# Substitutions in an antibody Fv against an HTH hxlR-type domain-containing protein

The target, an HTH hxlR-type domain-containing protein from Peribacillus: MKKSNCETKLDVCSNYHSTIEFIGRKWMGIIIYTLMSGPKRYHEILSAVPGISDRLLTKRLNELVNANIVNKHYLDSSTKKVEYTLTPSGIALKEVIVAIHHWIEVYEWEQNK

The starting Fv, with its heavy chain (HC) and light chain (LC) each numbered sequentially: VH: QVQLVQSGAEVKKPGSSVKVSCKASGGTLNDYPASWVRQAPGQGLEYLGWIRPVLDVAHYNEKFKGRVTITADKSTSTAYMELSSLRSEDTAVYYCARPDDYISSWRELDYWGQGTMVTVSS VL: DVVMTQSPLSLPVTLGQPASISCRSSQSLLDRNGNNYLYWFQQRPGQSPRRLIYKASNRYSGVPDRFSGSGSGTDFTLKISRVEAEDVGVYYCMQALVANPTFGQGTKLEIK

This is the structural model for those sequences.
Amino acid sequence: MKKSNCETKLDVCSNYHSTIEFIGRKWMGIIIYTLMSGPKRYHEILSAVPGISDRLLTKRLNELVNANIVNKHYLDSSTKKVEYTLTPSGIALKEVIVAIHHWIEVYEWEQNK
Amino acid sequence: QVQLVQSGAEVKKPGSSVKVSCKASGGTLNDYPASWVRQAPGQGLEYLGWIRPVLDVAHYNEKFKGRVTITADKSTSTAYMELSSLRSEDTAVYYCARPDDYISSWRELDYWGQGTMVTVSS
Amino acid sequence: DVVMTQSPLSLPVTLGQPASISCRSSQSLLDRNGNNYLYWFQQRPGQSPRRLIYKASNRYSGVPDRFSGSGSGTDFTLKISRVEAEDVGVYYCMQALVANPTFGQGTKLEIK
């Protein structure tokens, strides 16, 4: 990947763009937020994210597992009981979520002046 | 369920300062906006400001002319409010408050501490 | 600052009867998304304030359904359909549209 327009000492410039695009996918932030309160079954996530389809939720969860942001756990080898949890990398996104909400609050009150 | 436990009552002389603490028990303050509100005896509520400890960002009611400082210690999950140049009209019960959800705004005052009486007398 | 004016400031009510508390703001609390940033709190004697209503009309979990909020823009109302003994206390409205929230003077509800 070429380092154009991002001449920094940090190795994160190209990763920054990829990260923003990834986290910015529809429903992605809300799914991560939902998992911050602890392990969730698939149907608990589905019910917590109004308007998401089963197809899209499955896609988002697979993307999060593949990115090592979410772990998928089988609770019982004899059943389809699945539990999703955040990895340490996923938990570290809490500060990002909090910062986004803080920015939204600042933005909103500036518009209401 | 989270409880907000505040430091004990204080009696202060005019011109001095007071620092009130607010500690979360059964949860944390670190990810939430922690707000400070006061109530003079027999009077209504007055908002002082808030802090988001994880971001180290605070906001203040401008009416206090920089007399209020709000800080936090993330290692102890404790927020502090310090009021300097105390006057008799600063006699009040001081409350901390926090929302129940970390993505809720500072507007949400869901859990309240028990209050700390600060008396300023000459 | 946005000035919040409550009326009445003292409200004696017979047990089991309805109560109504008015709150008026010096500017509209309606944002461009259709939300009214008006909140109601209850403070029982000797206690910390507790939440009742968010965004003008929404009860918090655990708040009895005899409490209801209504209104938009600058005029808001808190209603208690049947006053119970535990409802004694002071009720505050609060605006949170702008960066510095402000409270009404409070309405003291008493059983007569």

All structures and changes in binding described here are computed, not measured.

## Step 1: HC D101W/R107G

Does HC D101W/R107G affect how the Fv binds the target?

Prediction: It seems to, and binding weakens. Both positions lie in CDR-H3. HC Asp101 rests against target Tyr33 and hydrogen-bonds to it, while HC Arg107 grazes target Glu105. The variant cannot be placed reliably on the target. Tryptophan may be too bulky, or glycine may loosen the loop, but their effects cannot be separated. The starting design remains the running best.

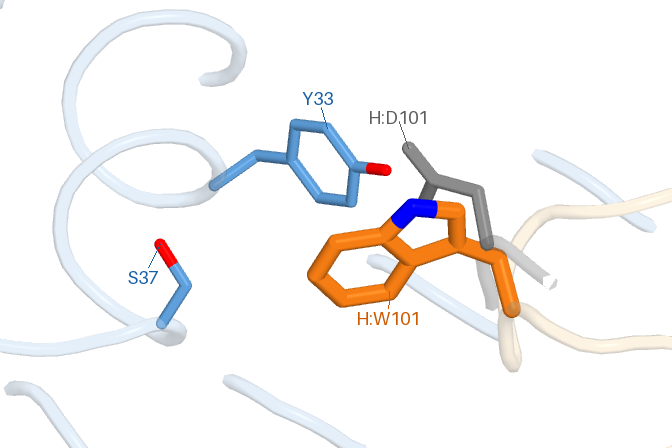
HC D101W beside target Tyr33 and Ser37, with the old side chain gray, the new one orange and the target's residues blue. Here and below, any dashes link polar atoms that lie close in one sampled model; the text goes by what most predictions agree on, which may be fewer bonds.

## Step 2: HC R52D/R107G

What does HC R52D/R107G do to recognition of the target?

Prediction: Recognition suffers. HC Arg52, in CDR-H2, lies against target His102 and forms a salt bridge with target Glu105. Aspartate would plausibly repel that glutamate, but no dependable model of this complex emerges, and the loss of HC Arg107 could also be responsible. Neither substitution is kept.

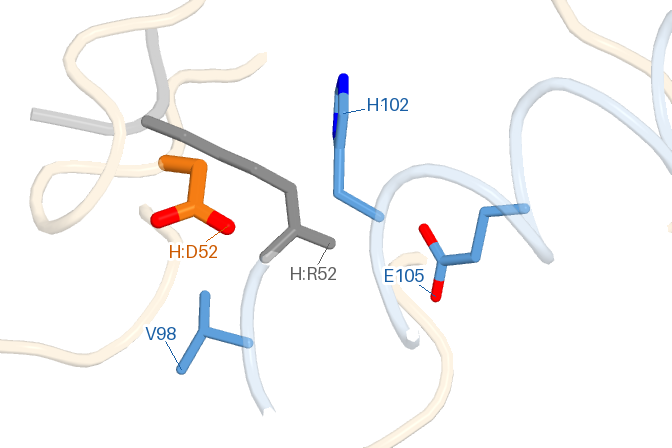
HC R52D with target Val98, His102 and Glu105.

## Step 3: HC P33S

Would one expect the HC P33S variant to bind less well than the running best?

Prediction: No, better binding is expected. Neither proline nor serine at this CDR-H1 position touches the target consistently here, but HC Trp106 gains a contact with target Glu105. The benefit may be indirect, with a less constrained backbone letting nearby residues settle. HC P33S is carried forward.

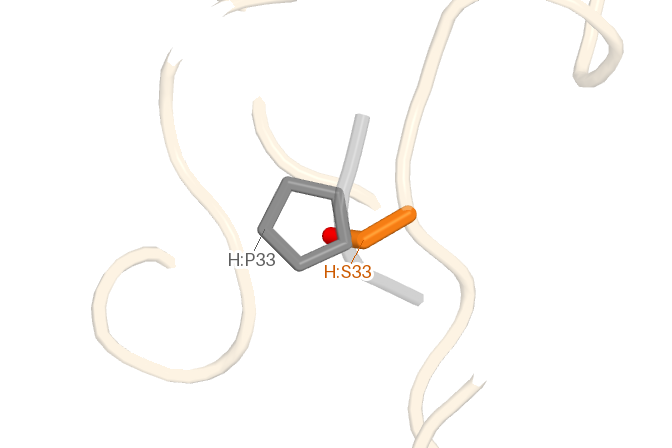
HC P33S, with no target residue near enough to be drawn.

## Step 4: HC Y102P/I103L

Does HC Y102P/I103L sacrifice binding strength?

Prediction: Yes, a great deal. In CDR-H3, HC Tyr102 nestles among target Tyr33, Met36, Lys94 and Val98, and HC Ile103 meets target Tyr33 and His101. The variant's placement is uncertain. Proline removes a broad aromatic surface and restricts the backbone, which could explain the loss, though leucine's different branching may contribute. Both are dropped.

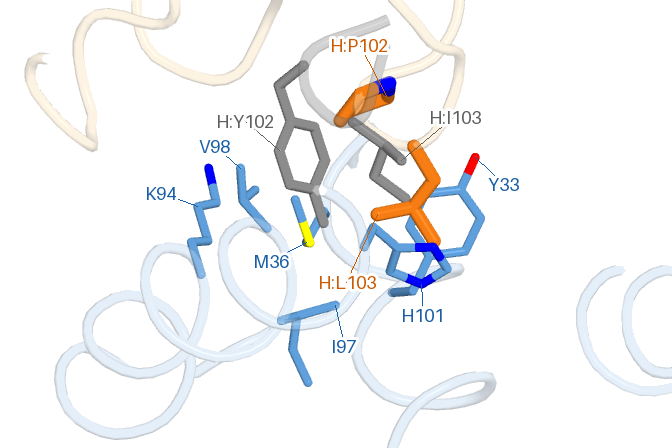
HC Y102P/I103L with target Tyr33, Met36, Lys94, Ile97, Val98 and His101.

## Step 5: LC N100P

Does LC N100P alter binding to the target?

Prediction: Its strength appears about the same. LC Asn100, in CDR-L3, has no lasting target contact, and proline only brushes target Trp109. The Fv does shift, however. HC Ser33 gains a hydrogen bond to target Glu105, HC Trp50 reaches the same glutamate, and HC Tyr47 meets target Trp109. Meanwhile, HC Asp31 loses its packing and salt bridge with target Lys94, and HC Arg52 leaves target Val98. These gains and losses may cancel. The running best is unchanged.

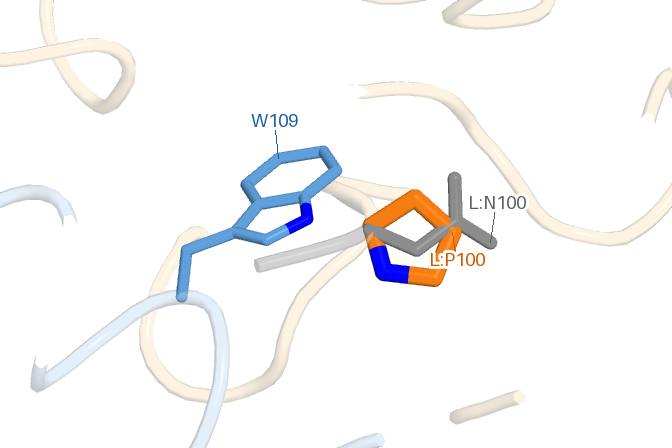
LC N100P near target Trp109, with the old binder overlaid on the new pose.

## Step 6: HC L55F/V57L

How does HC L55F/V57L influence recognition of the target?

Prediction: Recognition improves. In CDR-H2, HC Phe55 covers target Val98, Ala99 and His102, as leucine did. HC Val57 skims target His102, whereas its replacement holds no steady contact.

Elsewhere, HC Ser33 gains a hydrogen bond to target Glu105, HC Trp50 also meets that residue, and HC Tyr47 reaches target Trp109. HC Asp31, Arg52 and Val54 lose their packing against target Lys94, Val98 and Glu95, respectively. An aromatic ring may fit the largely nonpolar patch beneath HC position 55 better, but neither substitution is tested alone. Both are carried forward.

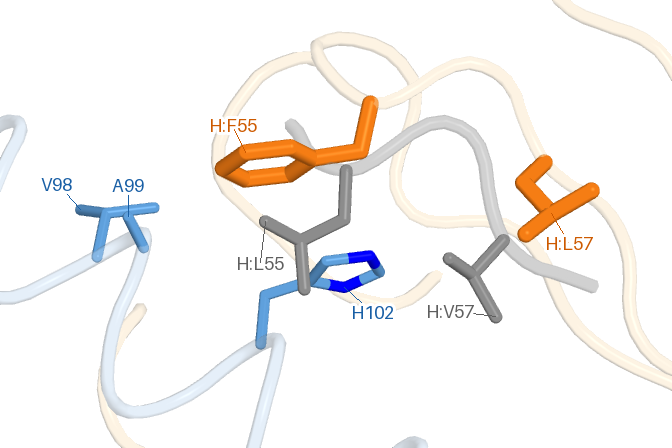
HC L55F/V57L with target Val98, Ala99 and His102, the old binder overlaid on the new pose.

## Step 7: LC V98L

Would one anticipate weaker binding from LC V98L than from the running best?

Prediction: No, comparable binding is anticipated. Valine and leucine at this CDR-L3 position both lean on target Asn112. A little more hydrocarbon seems to offer nothing extra against this polar residue. The running best keeps valine.

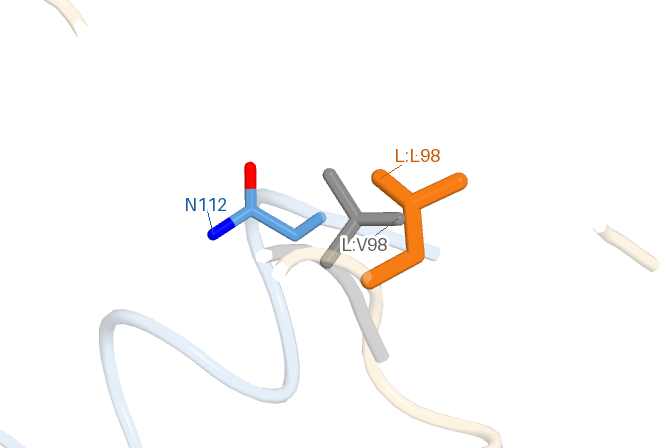
LC V98L beside target Asn112.

## Step 8: LC N100P

Does LC N100P cost binding strength with HC L55F/V57L in place?

Prediction: No, strength improves. LC Asn100 now sits against target Trp109, which proline touches only lightly, so the contacts do not explain the gain. The contrast with step 5 suggests that this substitution's effect depends on the rest of the interface. LC N100P joins the running best.

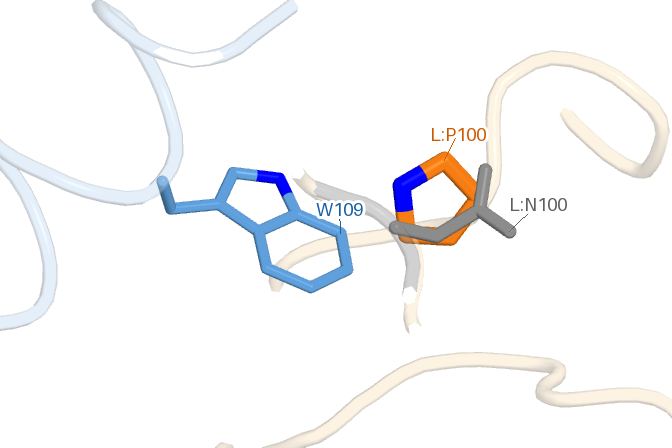
LC N100P beside target Trp109.

## Step 9: LC P100M

Does LC P100M make a difference to binding?

Prediction: It seems to, with binding becoming weaker. Like proline, methionine makes only glancing contact with target Trp109, and framework residue HC Glu62 gains a salt bridge with target Lys113. Nothing in these contacts accounts for the decline. Proline stays.

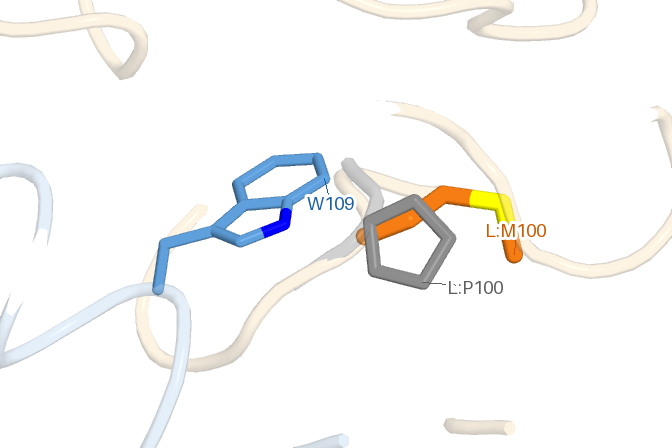
LC P100M beside target Trp109.

## Step 10: LC P100K

What is the effect of LC P100K on recognition?

Prediction: Recognition looks essentially the same. Lysine lies more fully against target Trp109, while neighbouring LC Pro101 loses its contact with that residue, perhaps an even trade. Proline's rigidity therefore does not seem essential at LC position 100. The running best is unchanged.

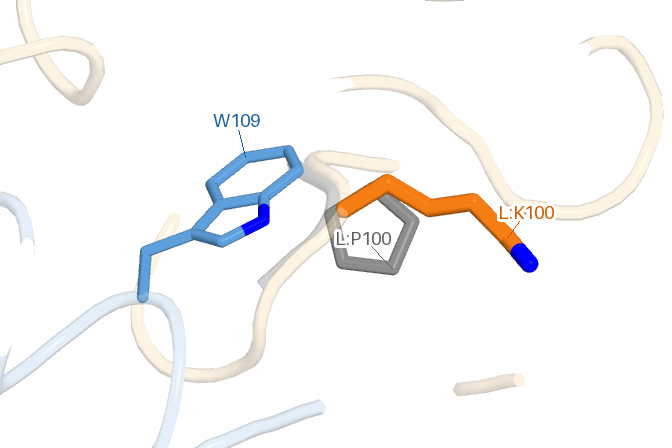
LC P100K beside target Trp109.

## Step 11: HC D101S/LC V98H

Should the HC D101S/LC V98H variant be expected to bind less well than the running best?

Prediction: No, it is expected to bind better. HC Ser101 keeps the hydrogen bond to target Tyr33 without aspartate's charge or its packing against that residue. LC His98 touches target Asn112 more lightly than valine does, but LC Ala99 gains a hydrogen bond from its backbone to the backbone of that asparagine. HC Glu62 also forms a salt bridge with target Lys113.

A neutral hydroxyl is generally easier to bury than a carboxylate, and the new polar contacts may help, but neither substitution can be credited alone. Both are carried forward.

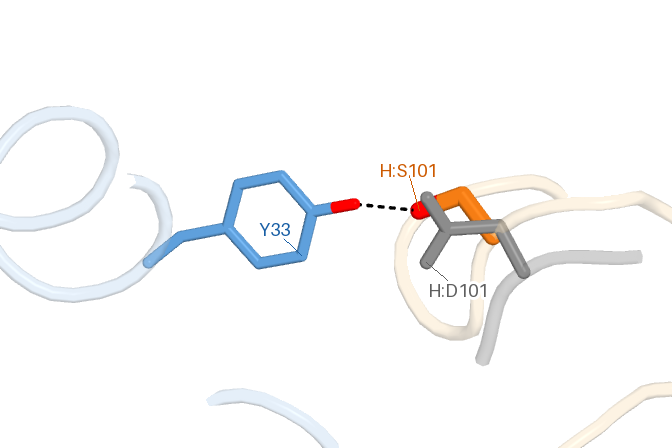
HC D101S beside target Tyr33.

## Step 12: HC W106M

Does HC W106M give up binding strength?

Prediction: Yes, strength is lost. HC Trp106, in CDR-H3, spans target Glu105, Glu108 and Trp109 and hydrogen-bonds to the backbone of target Glu105. Methionine keeps only the contact with target Trp109 and a separate hydrogen bond from its own backbone to target Glu105. It probably cannot replace the indole's broad face and NH donor. Tryptophan stays.

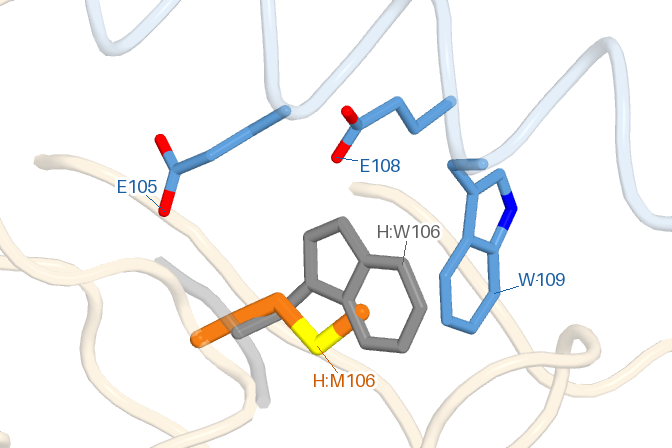
HC W106M with target Glu105, Glu108 and Trp109.

## Step 13: HC Y102R/LC A99L

Does HC Y102R/LC A99L affect binding to the target?

Prediction: It seems to, and binding weakens greatly. HC Tyr102 rests on target Tyr33, Lys94 and Val98. Arginine retains only the last of these packing contacts and puts its positive charge near target Lys94, although it gains a salt bridge with target Glu95 and a backbone hydrogen bond to target His102. In CDR-L3, LC Leu99 keeps alanine's contact with target Trp109 and extends over target Asn112 and Lys113, but loses the backbone hydrogen bond to the asparagine.

Elsewhere, HC Arg52 and His59 gain hydrogen bonds to target His102 and Glu110, while HC Phe55 leaves target Val98 and Ala99 and HC Asp31 loses its salt bridge with target Lys94. Lost aromatic packing and charge repulsion may outweigh the gains, though either substitution could be responsible. Neither is kept.

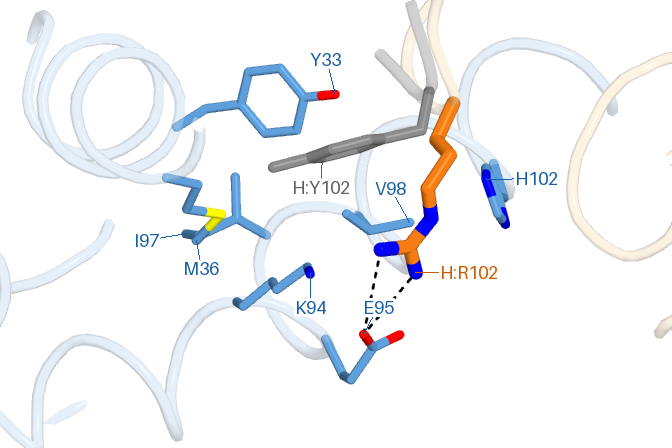
HC Y102R among target residues including Tyr33, Lys94, Glu95, Val98 and His102.

## Step 14: HC W50L

How does HC W50L bear on recognition of the target?

Prediction: Recognition suffers severely. HC Trp50, in CDR-H2, stretches across target His102, Glu105, Val106 and Trp109, while leucine reaches only the last. HC Glu62 also loses its salt bridge with target Lys113 and HC Trp106 parts from target Glu108, although HC Asp31 gains contact with target Val98. Leucine is probably too small to bridge these successive helical turns. The substitution is not kept.

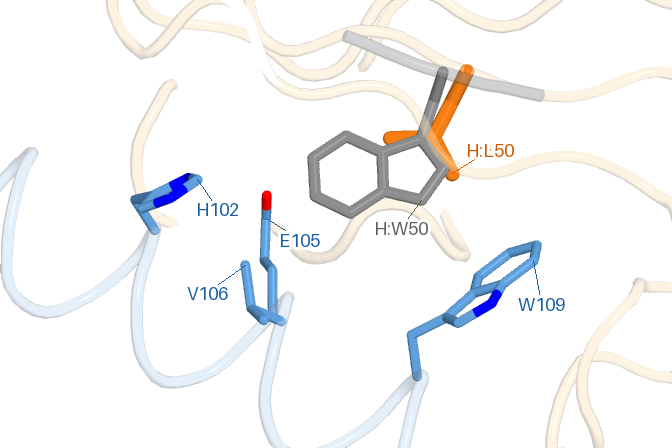
HC W50L with target His102, Glu105, Val106 and Trp109.

## The best design and what the predictions favor

The overall best comes from step 11 and carries HC P33S/L55F/V57L/D101S and LC V98H/N100P. It is predicted to bind far better than the start, with moderate confidence in its modelled interface.

Its sequence is: VH: QVQLVQSGAEVKKPGSSVKVSCKASGGTLNDYSASWVRQAPGQGLEYLGWIRPVFDLAHYNEKFKGRVTITADKSTSTAYMELSSLRSEDTAVYYCARPDSYISSWRELDYWGQGTMVTVSS VL: DVVMTQSPLSLPVTLGQPASISCRSSQSLLDRNGNNYLYWFQQRPGQSPRRLIYKASNRYSGVPDRFSGSGSGTDFTLKISRVEAEDVGVYYCMQALHAPPTFGQGTKLEIK

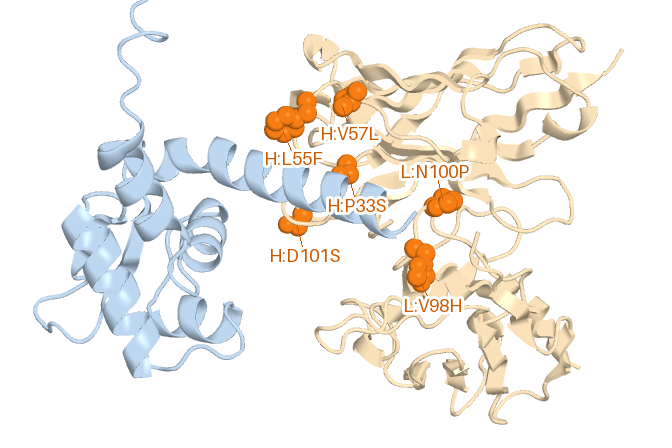
The whole final complex, with the target pale blue, the binder pale orange and the side chains that differ from the start as orange spheres.

The predictions favor large aromatic side chains along the target's helical surface from Lys94 to Trp109. The clearest cases are HC Trp50 and Trp106, each tested alone. HC Tyr102 and Phe55, around target Val98, have support only from paired substitutions.

Around this core, the favored design offers small hydrogen-bonding side chains, with HC Ser33 facing target Glu105 and HC Ser101 facing target Tyr33. It also matches charges: HC Arg52 and Arg107 pair with target Glu105 and Glu108, and HC Asp31 and Glu62 with target Lys94 and Lys113. Near target Trp109 and Asn112, it has LC His98, a small LC Ala99 with its backbone hydrogen bond, and LC Pro100, where lysine does about as well.

The predictions argue against replacing either tryptophan with the smaller side chains tried, and against methionine at LC position 100. They also disfavor the pairs that remove HC Tyr102, and those that combine HC R107G with added bulk at HC position 101 or reversed charge at HC position 52.